Q: The target is a bacterial DUF4180 domain-containing protein: MKFIIHNLNNTSAIELLTDEKCFQSEQDALDLMANVDYQFNSRKIIVHKENVDENFFNLRTGLAGGILQKFTNYKVRLAIVGDFTNYSSKSFRDFMYESNKNKLIMFLPDLDTALKEFES

The starting binder is a nanobody: ELQLVESGGGLVQAGGSLTVSCAASGDVLNIVLIGWSRQAPGKERELVAEILGPRLINYADTVKGRFTISRDNAKNTLYLQMNSLKPEDTAMYYCAAQYKGGGVVILHWGQGTQVTVSG

In silico complex, binder last:
Amino acid sequence: MKFIIHNLNNTSAIELLTDEKCFQSEQDALDLMANVDYQFNSRKIIVHKENVDENFFNLRTGLAGGILQKFTNYKVRLAIVGDFTNYSSKSFRDFMYESNKNKLIMFLPDLDTALKEFES
Amino acid sequence: ELQLVESGGGLVQAGGSLTVSCAASGDVLNIVLIGWSRQAPGKERELVAEILGPRLINYADTVKGRFTISRDNAKNTLYLQMNSLKPEDTAMYYCAAQYKGGGVVILHWGQGTQVTVSG
């Protein structure tokens, strides 16, 4: 598990680089937030959609809701970057739309968009 | 093995203040999450406040603005400062920690300290 530090104007955003799946459990999310806070004193995390466990994207598992609640509870911002245009589930599209409005947990098309969001 | 010992509970009047402490000893280096939960008679145990990693803090809605969690890493001691206490805050207060040992997440509880708020 490796991290890229993106130094922005008054803050830093931390991009997770991994060959393994992340967000397999709520505990994985807690461990990630704690590790980023410990190593970088940052509350802005970027993960790639391809590295997120597929059960996250199935709302019936409860995994996405539980993980995003942990990010909300600790006021840690998350950007999941990747191509979300092919999701057919209305419930997941509605979930992403509402999540993007609060800007704590965002589903964004690419890294550059995530970095721009974290600068504001 | 990790040990958690609470202290500082007692009787206090409504509107008053009290600080409870939790001394951690043993396998303290692997603690990822530590916090306070409480259980009133006839009710389920509920989260009060917790610290994830070194600085990430979460409070239950019922105590926000009144309670402050903090830790002293040099003493391995967790504190809960409780202000503006209400009779509804009467409960046994438990220190709890999650730590990762041998690839397993383990939840440890202390024995609890009683806080009683008289109206």

Where do they meet?

A: At a mostly helical site. The target offers nonpolar surface at Leu30, Met33, Ala34 and Val76, aromatic rings at Tyr38 and Tyr74, charges at Asp31, Asp37 and Arg43, and amides at Gln27, Asn41 and Asn73. The nanobody engages it mainly through its CDR2 loop, with a salt bridge from CDR3. Numbering runs sequentially along each chain, without an antibody scheme. All structures and binding outcomes here are computer predictions, not measurements.

Q: The first trial changes the binder's glycine 53 to asparagine and isoleucine 57 to leucine. What happens to complex formation?

A: It is predicted to be strongly disfavoured. Gly53 originally grazes target Ala34, and Ile57 brushes target Asn73 and Tyr74. The variant has no reliable bound structure. Position 53 may lack room for a side chain, but the two effects cannot be separated.

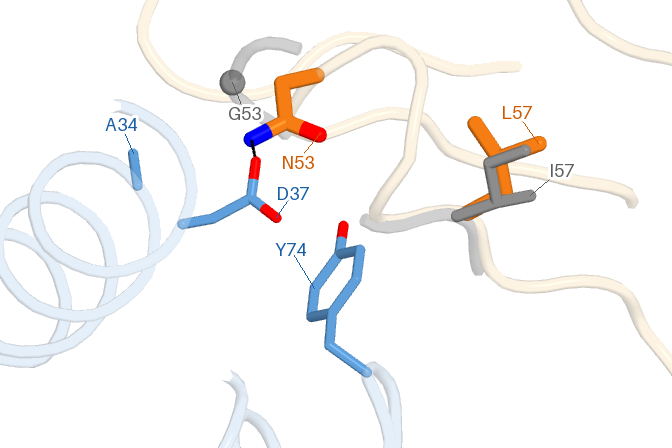
Glycine 53 to asparagine and isoleucine 57 to leucine, with old side chains gray, new ones orange, and target Ala34, Asp37 and Tyr74 blue. Here and below, any dashes link polar atoms that lie close in one sampled model; only those that persist from model to model count as bonds in the text.

Q: Is leucine 52 to isoleucine tolerated without loss of affinity?

A: No, predicted affinity falls sharply. Leu52 nestles among target Leu30, Met33, Ala34 and Tyr74, whereas the isoleucine variant cannot be placed with confidence. Isoleucine is similarly hydrophobic but branches closer to the backbone, which suggests that this patch is sensitive to shape.

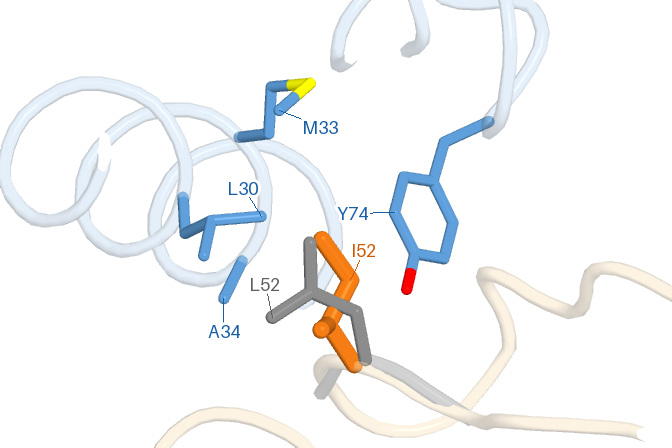
Leucine 52 to isoleucine, beside target Leu30, Met33, Ala34 and Tyr74.

Q: Would dropping leucine 52 to asparagine from the panel mean missing a better binder?

A: No, it is expected to bind far worse, and its position on the target is uncertain. Asparagine roughly shares leucine's outline, but burying its amide in that nonpolar patch would probably cost hydrogen bonds to water with little in return.

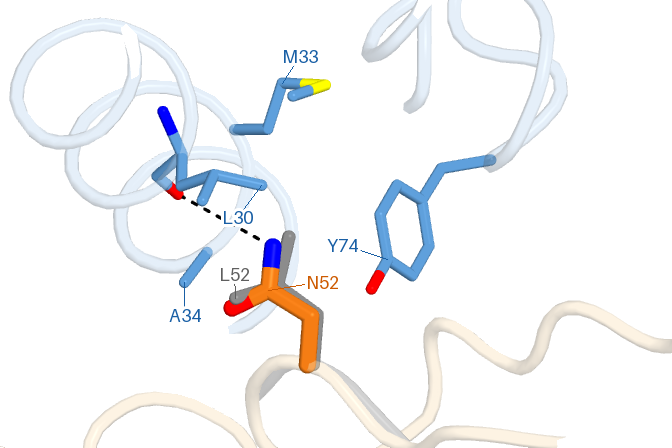
Leucine 52 to asparagine, with target Leu30, Met33, Ala34 and Tyr74.

Q: How would you categorise arginine 55 to tyrosine together with valine 105 to isoleucine?

A: Strongly affinity-reducing, by prediction. Arg55 forms a salt bridge and backbone hydrogen bonding with target Asp37, and also hydrogen-bonds to target Asn41. Val105 only skims target Gln27. No dependable complex emerges for the variant. The lost charge is the likelier cause, though this pair alone cannot establish that.

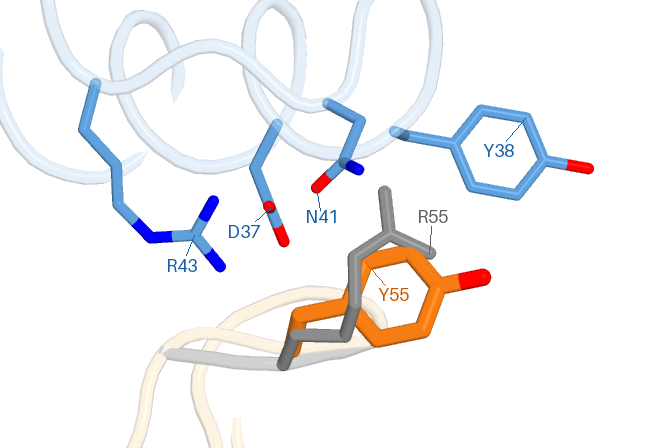
Arginine 55 to tyrosine, near target Asp37, Tyr38, Asn41 and Arg43.

Q: How does leucine 56 to asparagine change affinity?

A: The prediction is that it lowers it greatly. Leu56 lies against target Met33, Asp37, Arg43, Tyr74 and Val76. The variant's contacts are unresolved, but a polar amide is presumably a poor cover for the methionine, valine and aromatic ring there.

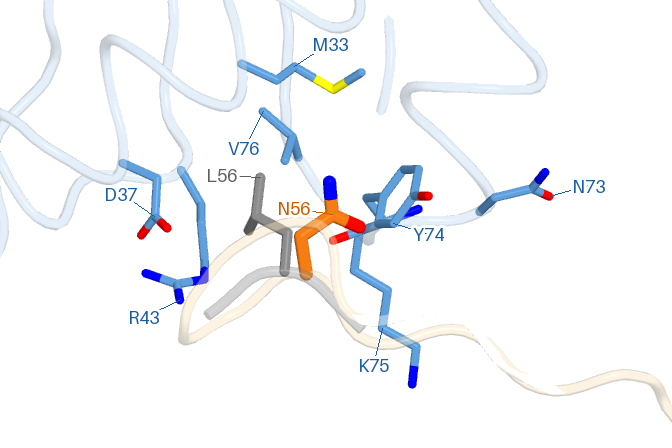
Leucine 56 to asparagine, overlaid on the earlier design's pose, with target residues including Met33, Tyr74 and Val76.

Q: In which direction does glutamate 50 to methionine shift affinity?

A: Steeply downward, as modelled. Glu50 rests against target Tyr74 and hydrogen-bonds to it. The methionine variant finds no convincing placement. Its sulfur is a much weaker acceptor than a carboxylate, so losing that hydrogen bond is a plausible explanation.

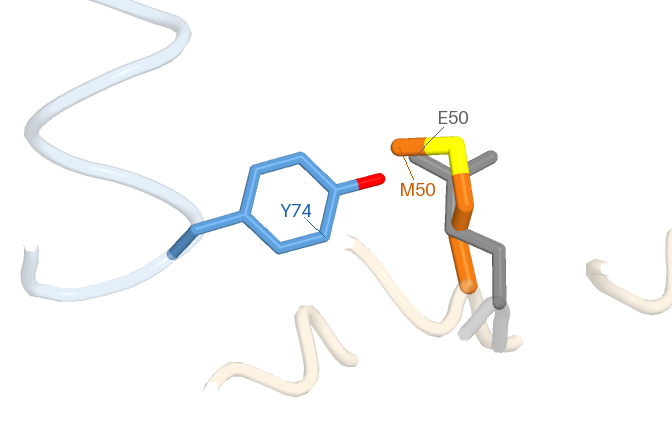
Glutamate 50 to methionine, overlaid on the earlier design's pose beside target Tyr74.

Q: What do glycine 53 to alanine and proline 54 to serine together do to complex formation?

A: It is predicted to be disfavoured. Gly53 sits at the edge of target Ala34, and Pro54 leans on target Asp37 and Tyr38. The new arrangement is uncertain. Alanine might crowd the loop, or serine might offer the tyrosine ring too little nonpolar surface.

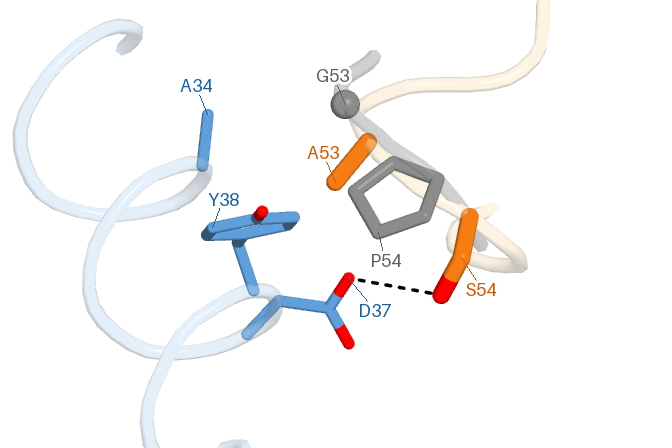
Proline 54 to serine and glycine 53 to alanine, with target Ala34, Asp37 and Tyr38.

Q: Is arginine 55 to tyrosine tolerated on its own?

A: No, computed affinity drops heavily, again without a trustworthy complex. This mutation is therefore damaging even with Val105 intact. Tyrosine cannot replace the salt bridge to target Asp37, and arginine's interactions apparently outweigh any repulsion from nearby target Arg43.

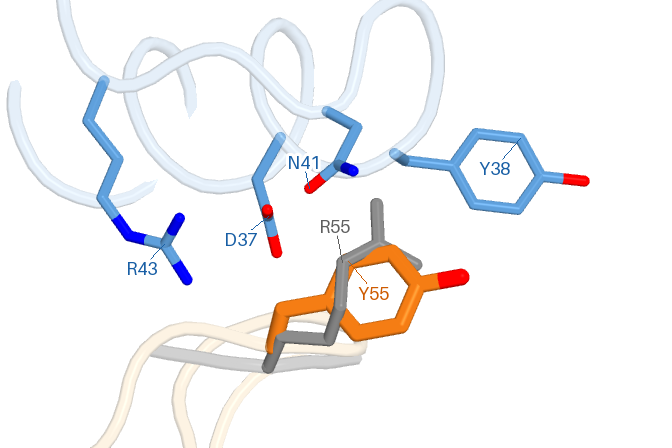
Arginine 55 to tyrosine, with target Asp37, Tyr38, Asn41 and Arg43.

Q: Suppose I skip the trial pairing leucine 52 to glycine with arginine 55 to glycine. Do I miss a better binder?

A: No, predicted binding is much weaker, with no clear docking arrangement. The pair removes both the side chain covering the patch around target Met33 and the charge facing target Asp37. Extra glycines may also loosen the loop. Each mutation's share is unknown.

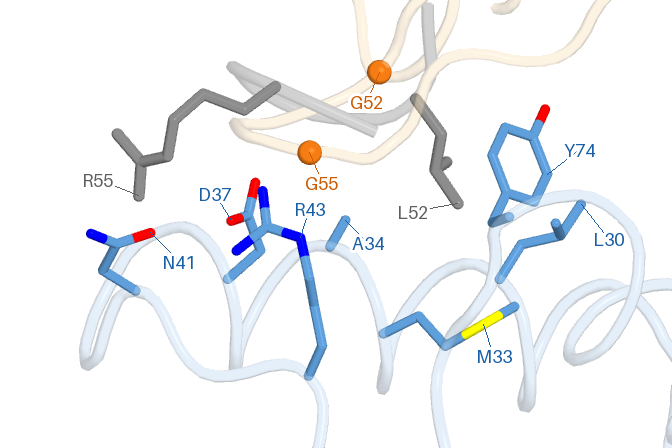
Arginine 55 to glycine and leucine 52 to glycine, overlaid on the earlier design's pose, with target residues including Met33, Asp37 and Tyr74.

Q: Which category fits glutamate 50 to tyrosine plus leucine 52 to valine?

A: Markedly affinity-reducing in the predictions. Both original residues touch target Tyr74, and where their replacements sit is unclear. Tyrosine swaps the carboxylate for a bulky ring, while valine is shorter than leucine and branches like isoleucine. Either could spoil the fit.

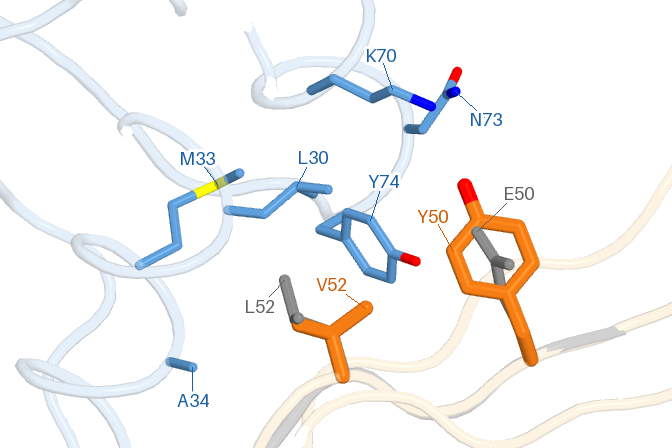
Leucine 52 to valine and glutamate 50 to tyrosine, overlaid on the earlier design's pose, with target residues including Leu30, Met33 and Tyr74.

Q: How does valine 105 to threonine affect affinity?

A: It is expected to leave it about the same, so the starting design remains the current lead. These similarly shaped side chains both make only glancing contact from CDR3 to target Gln27, and the hydroxyl gains no evident partner on the target.

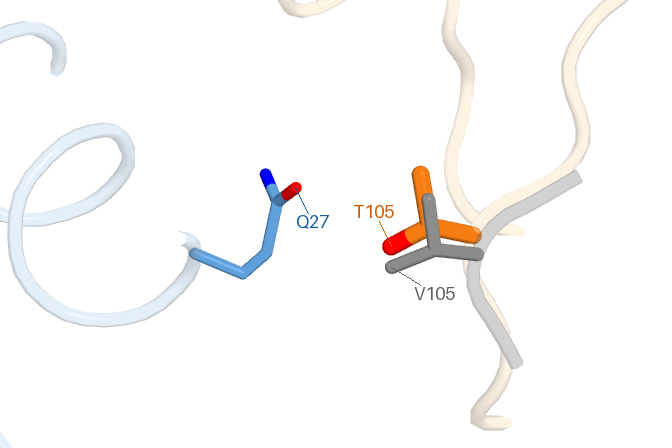
Valine 105 to threonine, beside target Gln27.

Q: Which way does leucine 52 to tyrosine move affinity?

A: Far downward, according to the prediction, and the binder has no well-defined position. A large ring probably cannot fit where leucine sits among target Leu30, Met33, Ala34 and Tyr74. Taken with isoleucine and asparagine, this suggests that size, branching and hydrophobicity all matter here.

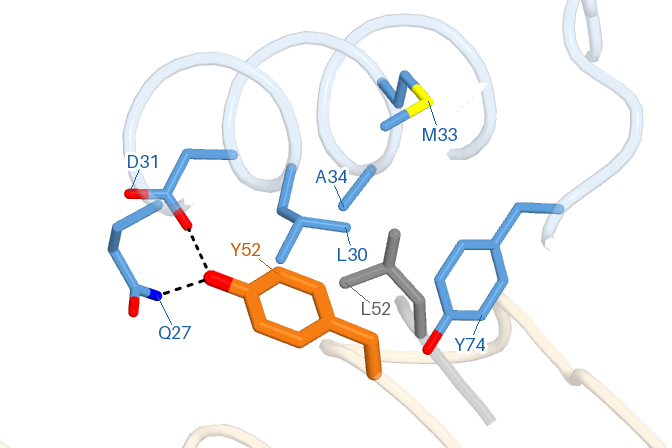
Leucine 52 to tyrosine, with target Gln27, Leu30, Asp31, Met33, Ala34 and Tyr74.

Q: What does proline 54 to leucine do to complex formation?

A: It is predicted to be strongly favoured, and this variant becomes the current lead. Pro54 simply rests against target Asp37 and Tyr38. Leu54 keeps the contact with the ring and adds a backbone hydrogen bond to that aspartate. Proline has no backbone NH to donate, so replacing it plausibly supplies a missing donor. Serine has that NH too, yet fares worse when paired with Ala53, so either a nonpolar side chain also matters or the alanine masks a benefit.

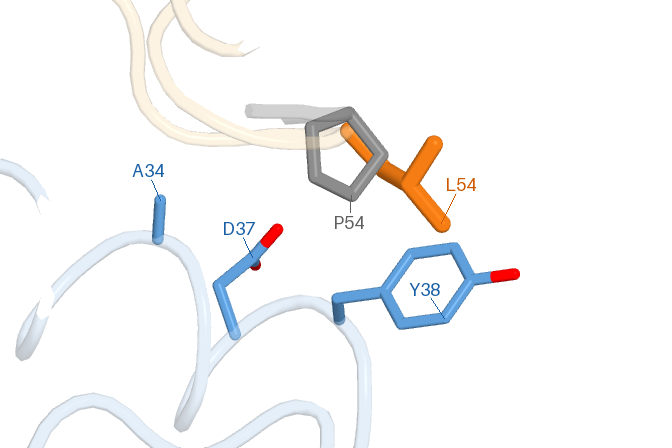
Proline 54 to leucine, with target Ala34, Asp37 and Tyr38.

Q: Does this lead tolerate valine 105 to threonine?

A: Yes, and predicted affinity even improves, so Thr105 joins Leu54 in the current lead. In this background Val105 sits against target Gln27, while threonine makes lighter contact. A hydroxyl may suit that polar edge better than a methyl, but the contacts do not clearly explain the gain. The same mutation is neutral alongside Pro54, so its value seems to depend on the rest of the interface.

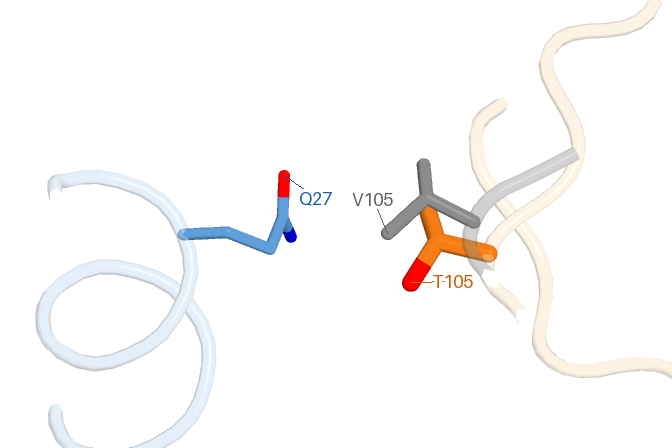
Valine 105 to threonine, with target Gln27.

Q: If I leave out asparagine 58 to tyrosine combined with glycine 101 to arginine, do I miss a better binder?

A: Yes, the pair is predicted to bind better, and both mutations enter the current lead. Like Asn58, Tyr58 lies against target Asn73 and Tyr74, where its ring may offer a broader surface. Binder Glu50 stops packing against that tyrosine but keeps its hydrogen bond. Position 101 in CDR3 has no lasting target contact as either glycine or arginine. It could still act indirectly, so neither mutation can take sole credit.

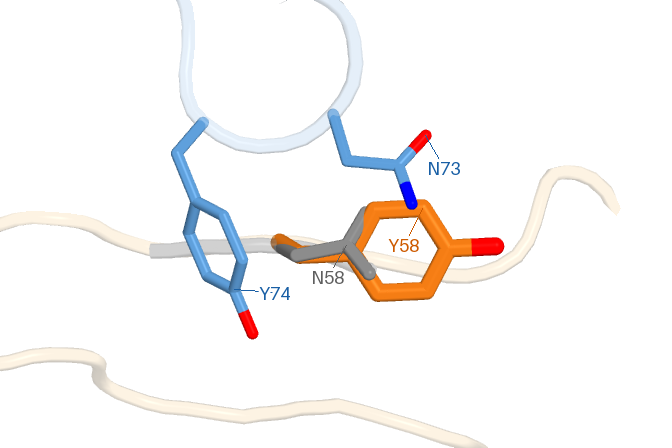
Asparagine 58 to tyrosine, beside target Asn73 and Tyr74.

Q: Is leucine 54 to tyrosine affinity-enhancing, affinity-reducing or neutral?

A: About neutral, as computed, so the current lead keeps Leu54. Tyrosine preserves both the backbone hydrogen bond to target Asp37 and the contact with target Tyr38. This fits a position that needs a free NH and some packing surface, with latitude in shape.

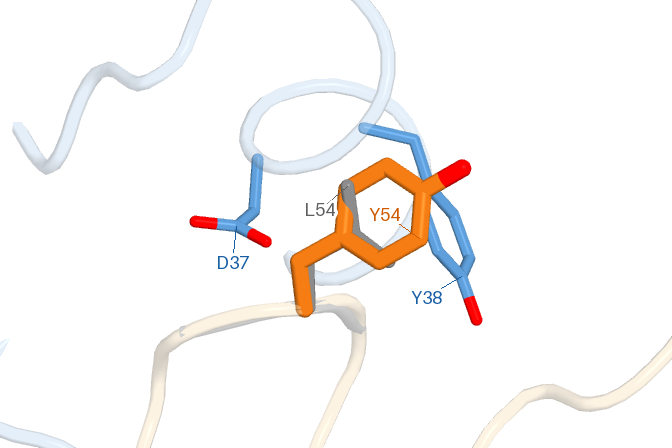
Leucine 54 to tyrosine, with target Asp37 and Tyr38.

Q: Which design comes out best overall?

A: The one carrying proline 54 to leucine, asparagine 58 to tyrosine, glycine 101 to arginine and valine 105 to threonine: ELQLVESGGGLVQAGGSLTVSCAASGDVLNIVLIGWSRQAPGKERELVAEILGLRLIYYADTVKGRFTISRDNAKNTLYLQMNSLKPEDTAMYYCAAQYKRGGVTILHWGQGTQVTVSG

It is predicted to bind far better than the start, with a confidently modelled interface.

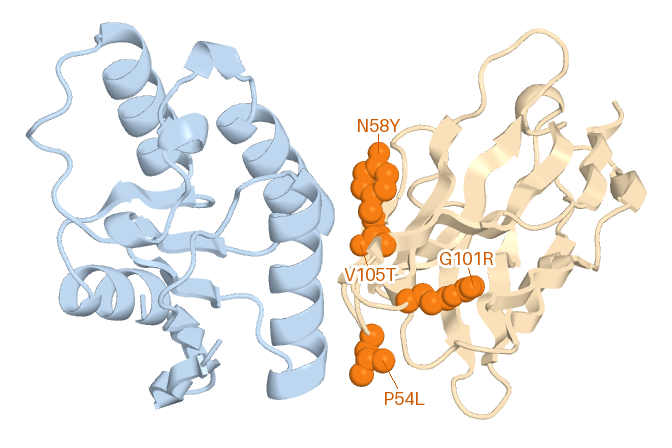
The whole final complex, with the target pale blue, the binder pale orange and side chains that differ from the start as orange spheres.

Q: What does this target want from a binder?

A: The predictions favour a closely fitted CDR2. Leucines at binder positions 52 and 56 cover the nonpolar surface around target Met33 and Tyr74. Beside them, Glu50 hydrogen-bonds to target Tyr74, and Arg55 pairs with target Asp37. Position 54 does best with a backbone NH for that aspartate and a substantial side chain, leucine or tyrosine, against target Tyr38.

Further out, the predictions favour Tyr58 and Arg101 as a pair, and Thr105 once Leu54 is present. In the final complex, binder Ile31 and Gln98 hydrogen-bond to target Tyr38 and Gln27 respectively, binder Leu33 touches target Leu30, and binder Lys100 forms a salt bridge with target Asp31, though no trial tests their importance.

The predictions argue against reshaping Leu52, putting a polar amide at 52 or 56, removing the charged side chains at 50 or 55, and keeping proline at 54. Gly53 is safest left alone, although that evidence comes only from paired mutations.